# A nanobody against a bacterial restriction endonuclease

The nanobody covers a patch of helices, adjoining loops and a little strand surface on a restriction endonuclease from Bacteria incertae sedis.

Target sequence: MYDFKELDNKEFELITRDLLQEEFGINFQTFAAGKDQGIDCLFSVDNNYEIVVQCKHYRNSNFSVLFNKLKKEELKKIKRIKPKRYILVTSLDLTLNNKQKILELFEGLIKDLSDIIDFNSLNNLLNNFPQVKKNYLKLWIKDSDYLEHLLGRQTHNKSKIKLSYF

Starting nanobody: QVQLVESGGGLVQPGGSLRLSCAASGFTSPIQRMYWVRQAPGKGPEWLSHMGMVLGFTKYTDSVKGRFTISRDNAKNTLYLQMNSLKPDDTAVYYCVAPAYDGEIVYYWGQGTQVTVSS

Folding the sequences together gives this model.
Amino acid sequence: MYDFKELDNKEFELITRDLLQEEFGINFQTFAAGKDQGIDCLFSVDNNYEIVVQCKHYRNSNFSVLFNKLKKEELKKIKRIKPKRYILVTSLDLTLNNKQKILELFEGLIKDLSDIIDFNSLNNLLNNFPQVKKNYLKLWIKDSDYLEHLLGRQTHNKSKIKLSYF
Amino acid sequence: QVQLVESGGGLVQPGGSLRLSCAASGFTSPIQRMYWVRQAPGKGPEWLSHMGMVLGFTKYTDSVKGRFTISRDNAKNTLYLQMNSLKPDDTAVYYCVAPAYDGEIVYYWGQGTQVTVSS
């Protein structure tokens, strides 16, 4: 299990963007929130901006802090954007009950639990996309096996990328 | 050895249905996404659909949306393409394609399965 505590909010957003781009096979970009002071949303570029992803990174907080933030501030922002699909990503480990409360809070905006991506889901994505891990060394400086693999790749296989395409 | 093996192609009349299968084996690292691509006679390859292997997100090209459905068997490394309301224009070789990481992203292709839609 990888720990996100060493990432700041922007790094967490970027690793989330990179993971979801690989999983969805489409591009996401960030846009400035304008008048808002919160974390920027990611918008699906190749899907005509239909998917909106919001990242909530917490190092030392719990579900109550997240839920209060969603209820008091974020719900109204998402209602204004009116995305076709809204995905919430958090570094917190959420119980089923936690996810159910978020689903109820965002009734009509979040359709089911698969659109709530927590700590465990992010770790599953990281394990599936090693090419993303190499870009965020803070998470795996203490993982000597991954670092050894990364160093081996940079010295040996650069000339083959062209041959592995169609 | 890494293999993608398509099956389920054949001859079908317009308006008919077929279900293609793609069995994946021999991968030592996780399959990251799985794709259906087709190539009609005299044309270049056309991406049809793909699925993410962790969260199950699916996407379709406009020409097959609503007629084709991508899915997979959770118990096996098998991808499916359910093709309904087939048209003569759907005649092509259908390929399964999967990227996997081996120090770099490598796209693996199956041998293809022929689909022919004709009266």

All structures and outcomes here are computed predictions, untested by experiment. Numbering is sequential along each chain, without an antibody scheme. Substitutions are always in the binder, and each candidate is compared with the parent sequence, the best design so far.

## CDR2 and the helical face

The first candidate makes V54→I, where valine rests against target N124, L125 and N128 and hydrogen-bonds through its backbone to target E23. Predicted engagement fades sharply. No reliable pose emerges, so the extra methyl may be hard to accommodate in this background.

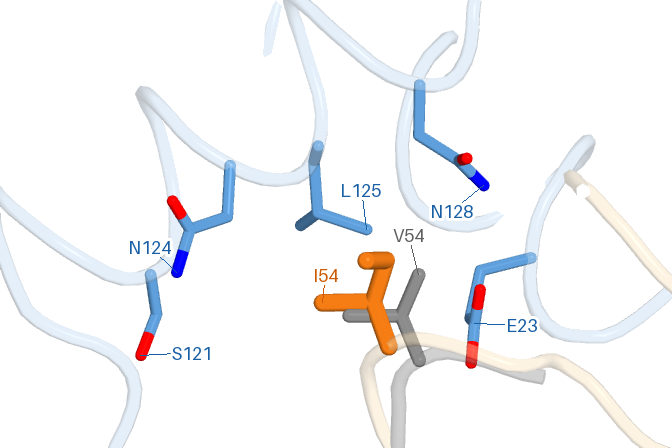
V54→I near target E23, N124, L125 and N128, with the old side chain gray, the new orange and target residues blue. Each close-up shows one of several predicted models, with close polar atoms joined by dashes; the text follows the consensus of the predictions, so the two can differ.

F57→L replaces a ring lying against target F24, I51 and R85. Its predicted affinity trails far behind that of the parent sequence. The pose is uncertain, but leucine may be too small to span this patch.

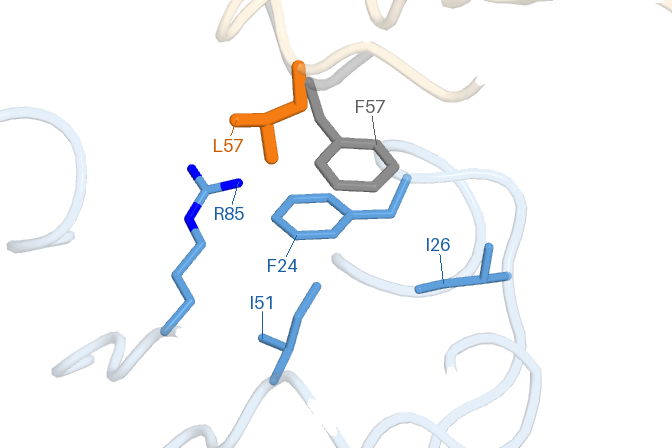
F57→L laid onto the parent's pose, with target F24, I26, I51 and R85.

## CDR3 and its surroundings

Y101→L replaces a tyrosine seated on target P130 and Q131. Incorporating it is expected to reduce affinity greatly. No convincing complex forms, perhaps because proline is better matched by an aromatic face.

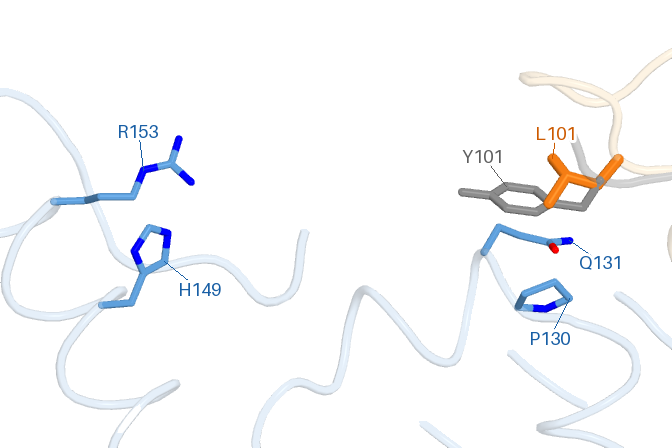
Y101→L near target P130 and Q131.

Y101→L returns with D102→N, at a residue grazing target N157, and E104→K, at one without a steady partner. The set is a large predicted loss for binding. The pose remains unsettled, so the more positive loop evidently does not rescue leucine.

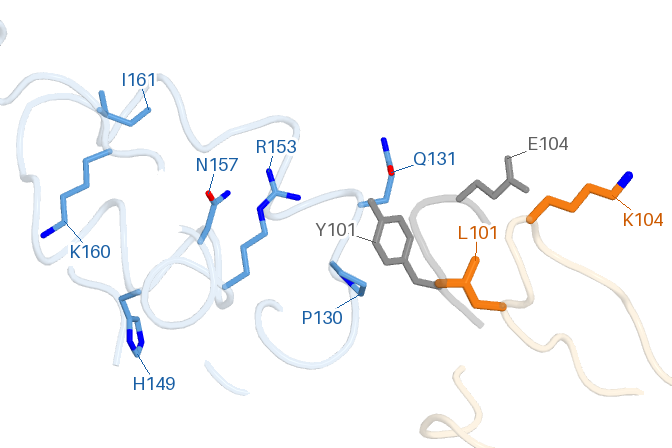
Y101→L and E104→K near target P130, Q131, N157 and K160.

I105→V shortens a side chain that only brushes target Q131. Modelled engagement intensifies, and this becomes the parent sequence. V105 now packs against target Q131, binder R33 against target E22, and binder Y35 and V97 against target L163. Losing a methyl plausibly lets the surfaces settle closer.

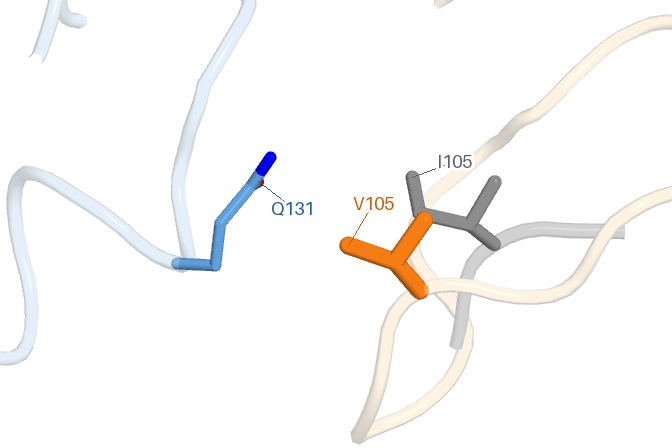
I105→V beside target Q131.

F57→V and Y101→D remove the rings on target F24 and P130, respectively, while E104→L replaces a residue now skimming target K158. Computed affinity falls far below the parent's. No dependable pose results; losing both aromatics is a likely cause, though the effects are not separated.

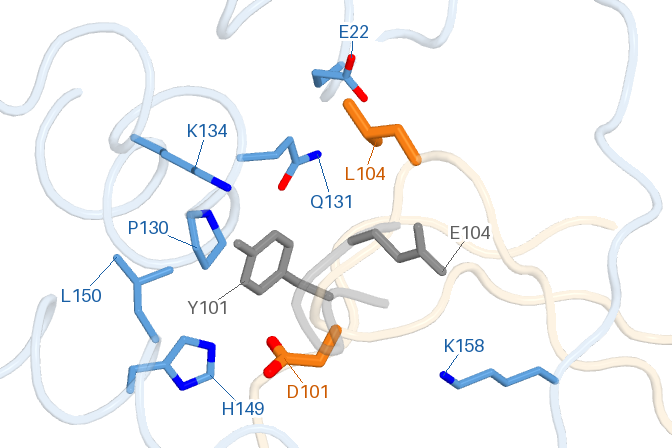
Y101→D and E104→L laid onto the parent's pose, with target P130, Q131, K134 and K158.

Another candidate combines V54→I, against the target helix bearing L125, with P99→R and D102→L. P99 has no steady partner, while D102 now lies on target H156. Incorporating all three is predicted to boost affinity, and they are carried forward.

I54 keeps valine's contacts, R99 forms a salt bridge with target E22, and L102 lies along target R153, Q154 and T155. Binder I31 gains a backbone hydrogen bond to target N128, and binder F57 reaches target I26. Binder R33 gives up its packing and salt bridge with target E22, and binder V97 leaves target L163. The new charge pairing may help, but no substitution can be credited alone, especially as V54→I fares poorly by itself.

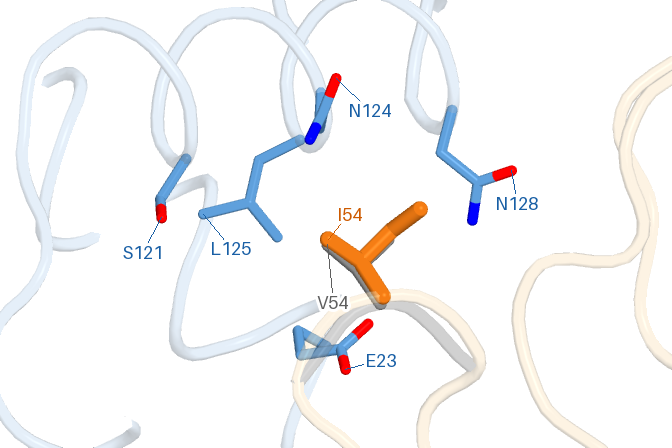
V54→I near target E23, N124, L125 and N128.

## The target's N128–K134 stretch

Y101→P removes the ring on target P130 and Q131, along with a hydrogen bond now made to target K134. It is a large predicted loss for binding. The binder finds no clear placement; proline lacks the aromatic surface and may also distort CDR3.

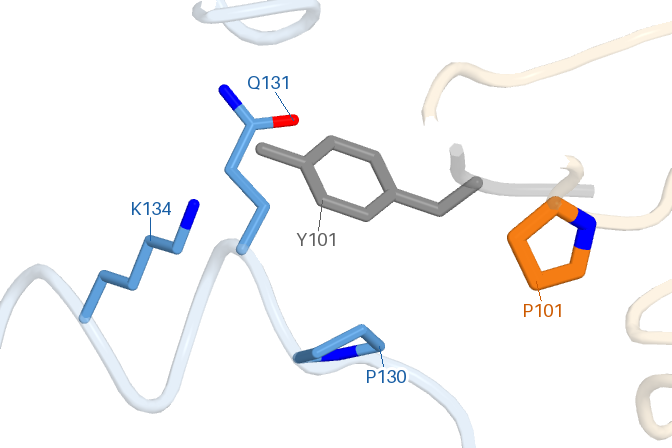
Y101→P near target P130, Q131 and K134.

P30→L and I31→F change two CDR1 residues touching target N128, while Y101→F removes the hydroxyl from the tyrosine bonded to target K134. Modelled engagement fades sharply. The pose shifts: L30 has no stable contact, F31 only grazes target N128, and binder Y60 gains a backbone hydrogen bond to target Y49. F101 still covers target P130 and Q131 but lacks the hydrogen bond. Either loop could be responsible.

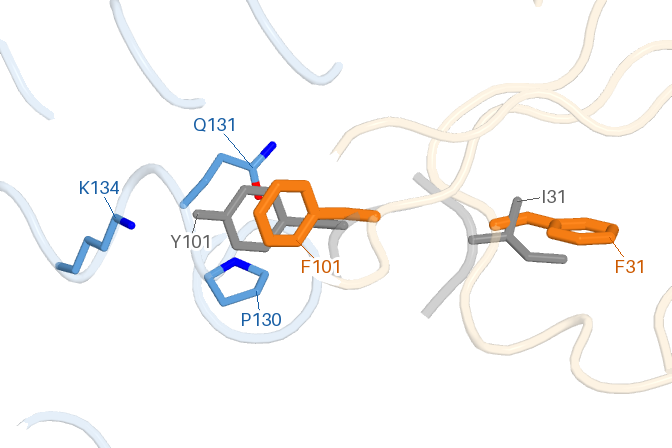
Y101→F and I31→F with target P130, Q131 and K134.

## CDR2 around target E23

I54→L moves the branch point of a side chain resting on target N124, L125 and N128. Expected affinity trails that of the parent sequence. L54 keeps the same partners and binder R33 and H50 gain target G25, but binder P30 and I31 lose target N128, and binder L55 loses target I117. The altered shape seems to unseat its neighbors.

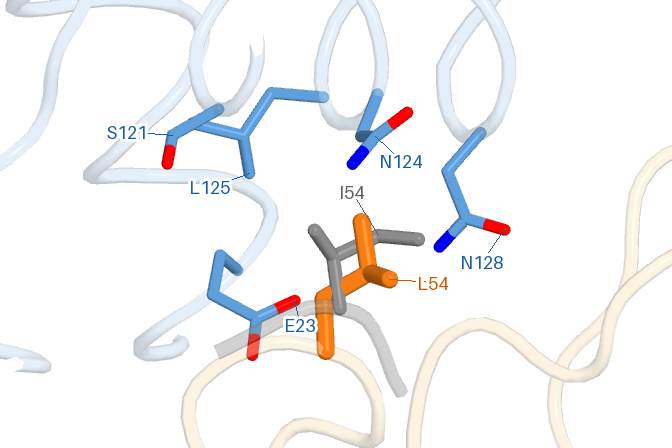
I54→L near target E23, N124, L125 and N128.

L55→F enlarges a residue nestled among target E23, F24, I117 and L125. It comes with L102→F, at the contact with target R153–T155, and Y108→H, at target H156. Incorporating these is predicted to reduce affinity.

F55 adds target L20, but F102 and H108 hold no steady contacts. Binder I54 trades packing on target N124 for E23, and binder I31 and G56 lose backbone hydrogen bonds. Crowding in CDR2 or a looser CDR3 could explain the result.

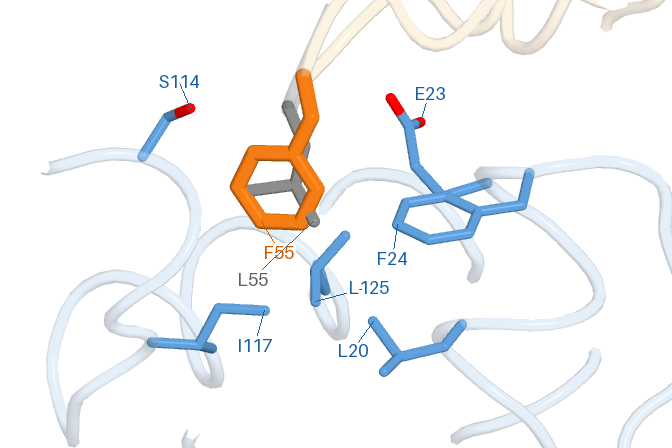
L55→F among target L20, E23, F24, I117 and L125.

L55→I, in that same pocket, accompanies Y101→M at target P130 and the reversion V105→I, where valine now just brushes target Q131. Together they are a large computed loss for binding. No trustworthy pose emerges; the missing ring is one suspect among three.

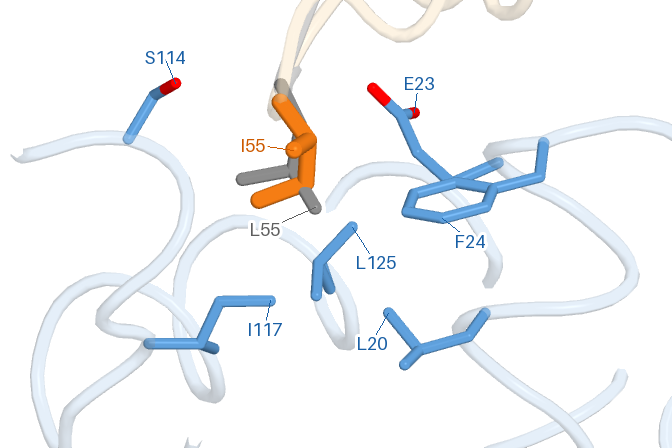
L55→I among target E23, F24, I117 and L125.

G52→R puts a long, charged side chain where glycine scarcely meets target E23. Predicted engagement drops steeply. The pose is unresolved, suggesting too little room despite the nearby acidic residues.

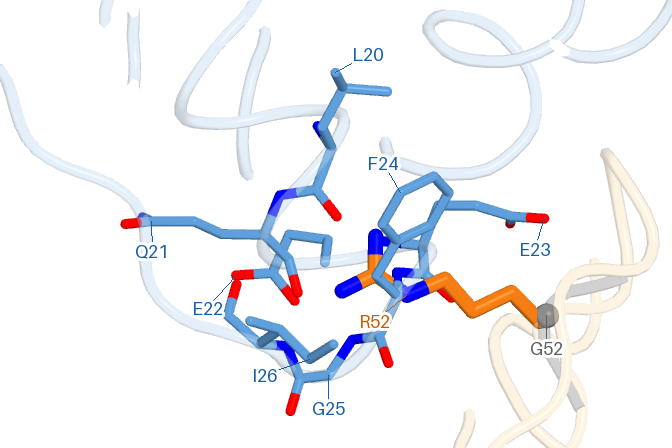
G52→R laid onto the parent's pose, with target E22, E23 and F24.

## CDR1 and the neighboring loops

Q32→H replaces a glutamine that rests on target F129 and hydrogen-bonds to target Q131 and the backbone of target N128. Modelled affinity lags far behind the parent's. No firm pose appears; histidine probably cannot reproduce the amide's reach and bonding geometry.

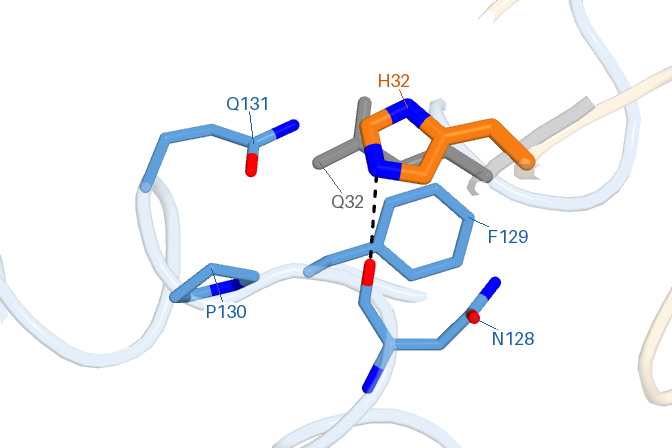
Q32→H near target N128, F129 and Q131.

Y101→R, L102→I and Y107→R alter residues lying on target P130 and Q131, R153–T155, and L163, respectively. Incorporating them is expected to cut affinity severely. Placement is uncertain; exchanging two rings for positive charges may spoil nonpolar packing.

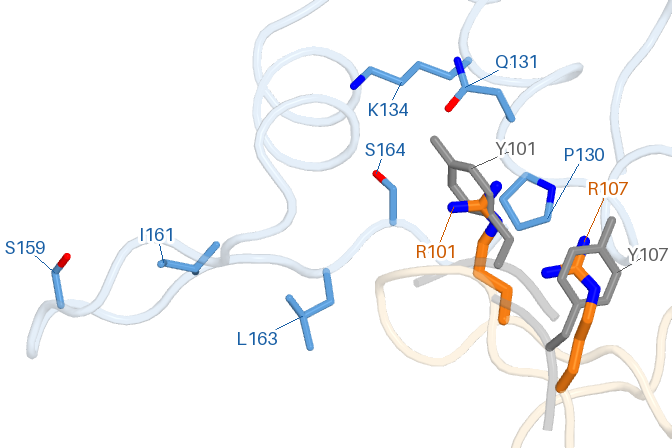
Y107→R and Y101→R with target P130, Q131, K134 and L163.

Y35→E changes a tyrosine that by now has no lasting target contact. It is a large predicted loss for binding. There is no reliable pose to explain this, though a charge may be poorly tolerated at the base of the binder's loops.

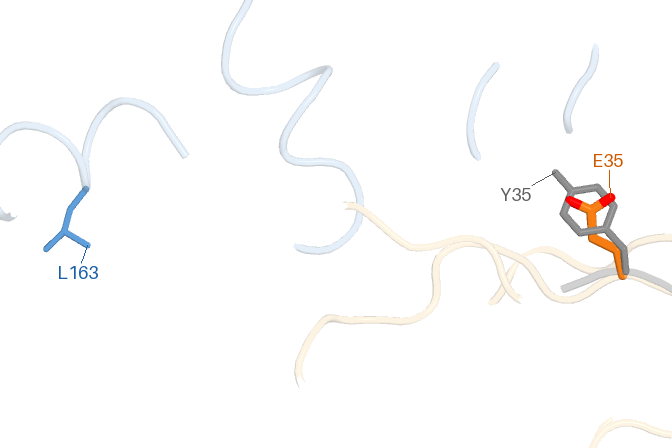
Y35→E with target L163.

G52→T places a small, branched side chain at the glancing contact with target E23. Computed engagement fades sharply. Again no pose is dependable, suggesting that this position needs glycine's size or backbone freedom.

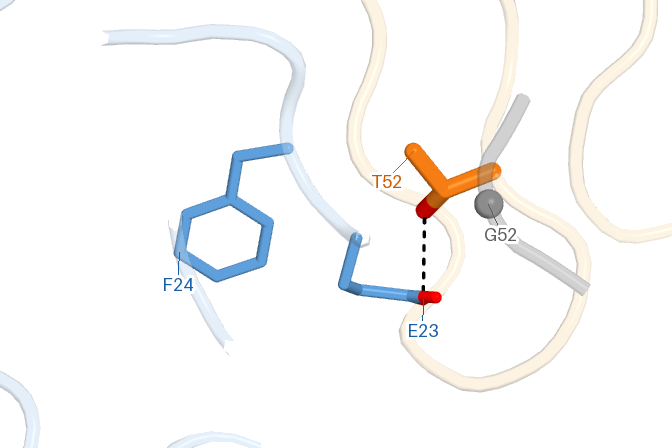
G52→T near target E23 and F24.

Y35→L puts an aliphatic residue in place of the tyrosine that lacks a steady partner. Predicted affinity exceeds that of the parent sequence, and the substitution is kept. L35 has no stable target contact either, the pose shifts, and binder Y101 loses its hydrogen bond to target K134. The contacts do not explain the gain; repacking within the nanobody is one possibility.

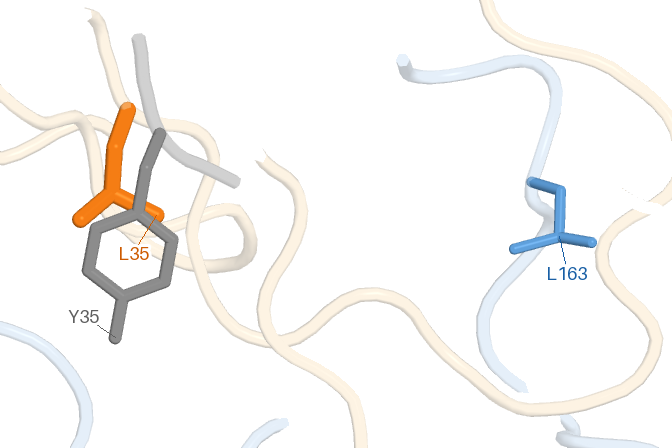
Y35→L with target L163.

## The interface as a whole

The best design carries Y35→L, V54→I, P99→R, D102→L and I105→V. It is predicted to bind far better than the start, with moderate confidence in its interface.

Final nanobody: QVQLVESGGGLVQPGGSLRLSCAASGFTSPIQRMLWVRQAPGKGPEWLSHMGMILGFTKYTDSVKGRFTISRDNAKNTLYLQMNSLKPDDTAVYYCVARAYLGEVVYYWGQGTQVTVSS

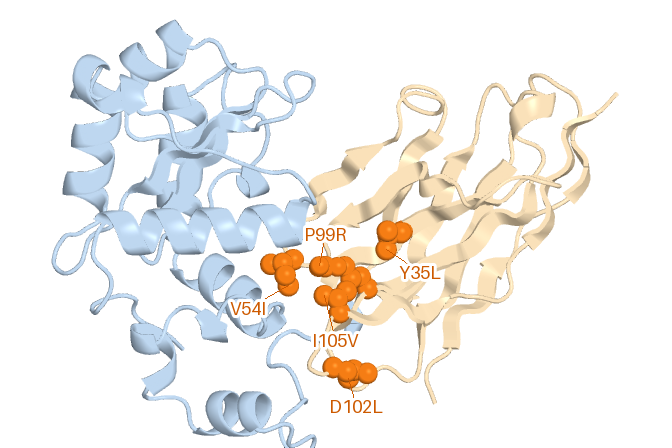
The final complex, target pale blue and binder pale orange, with side chains that differ from the start as orange spheres.

The predictions favor a CDR2 whose backbone hydrogen-bonds to target E23, with glycine at 52, aliphatic I54 and L55 against target L125, and aromatic F57 across target F24, I26, I51 and R85. Isoleucine at 54 is supported only alongside R99, L102 and V105. Around this center, they favor the Q32 amide at target N128 and Q131, the Y101 ring on target P130, and an arginine paired with target E22. Binder positions 35 and 105 do best with modest nonpolar residues, leucine and valine respectively.

The models argue against a side chain at binder position 52, an acid at 35, histidine at 32, leucine at 54 and loss of the ring at 57. Every candidate replacing Y101, alone or in combination, is predicted to bind far worse.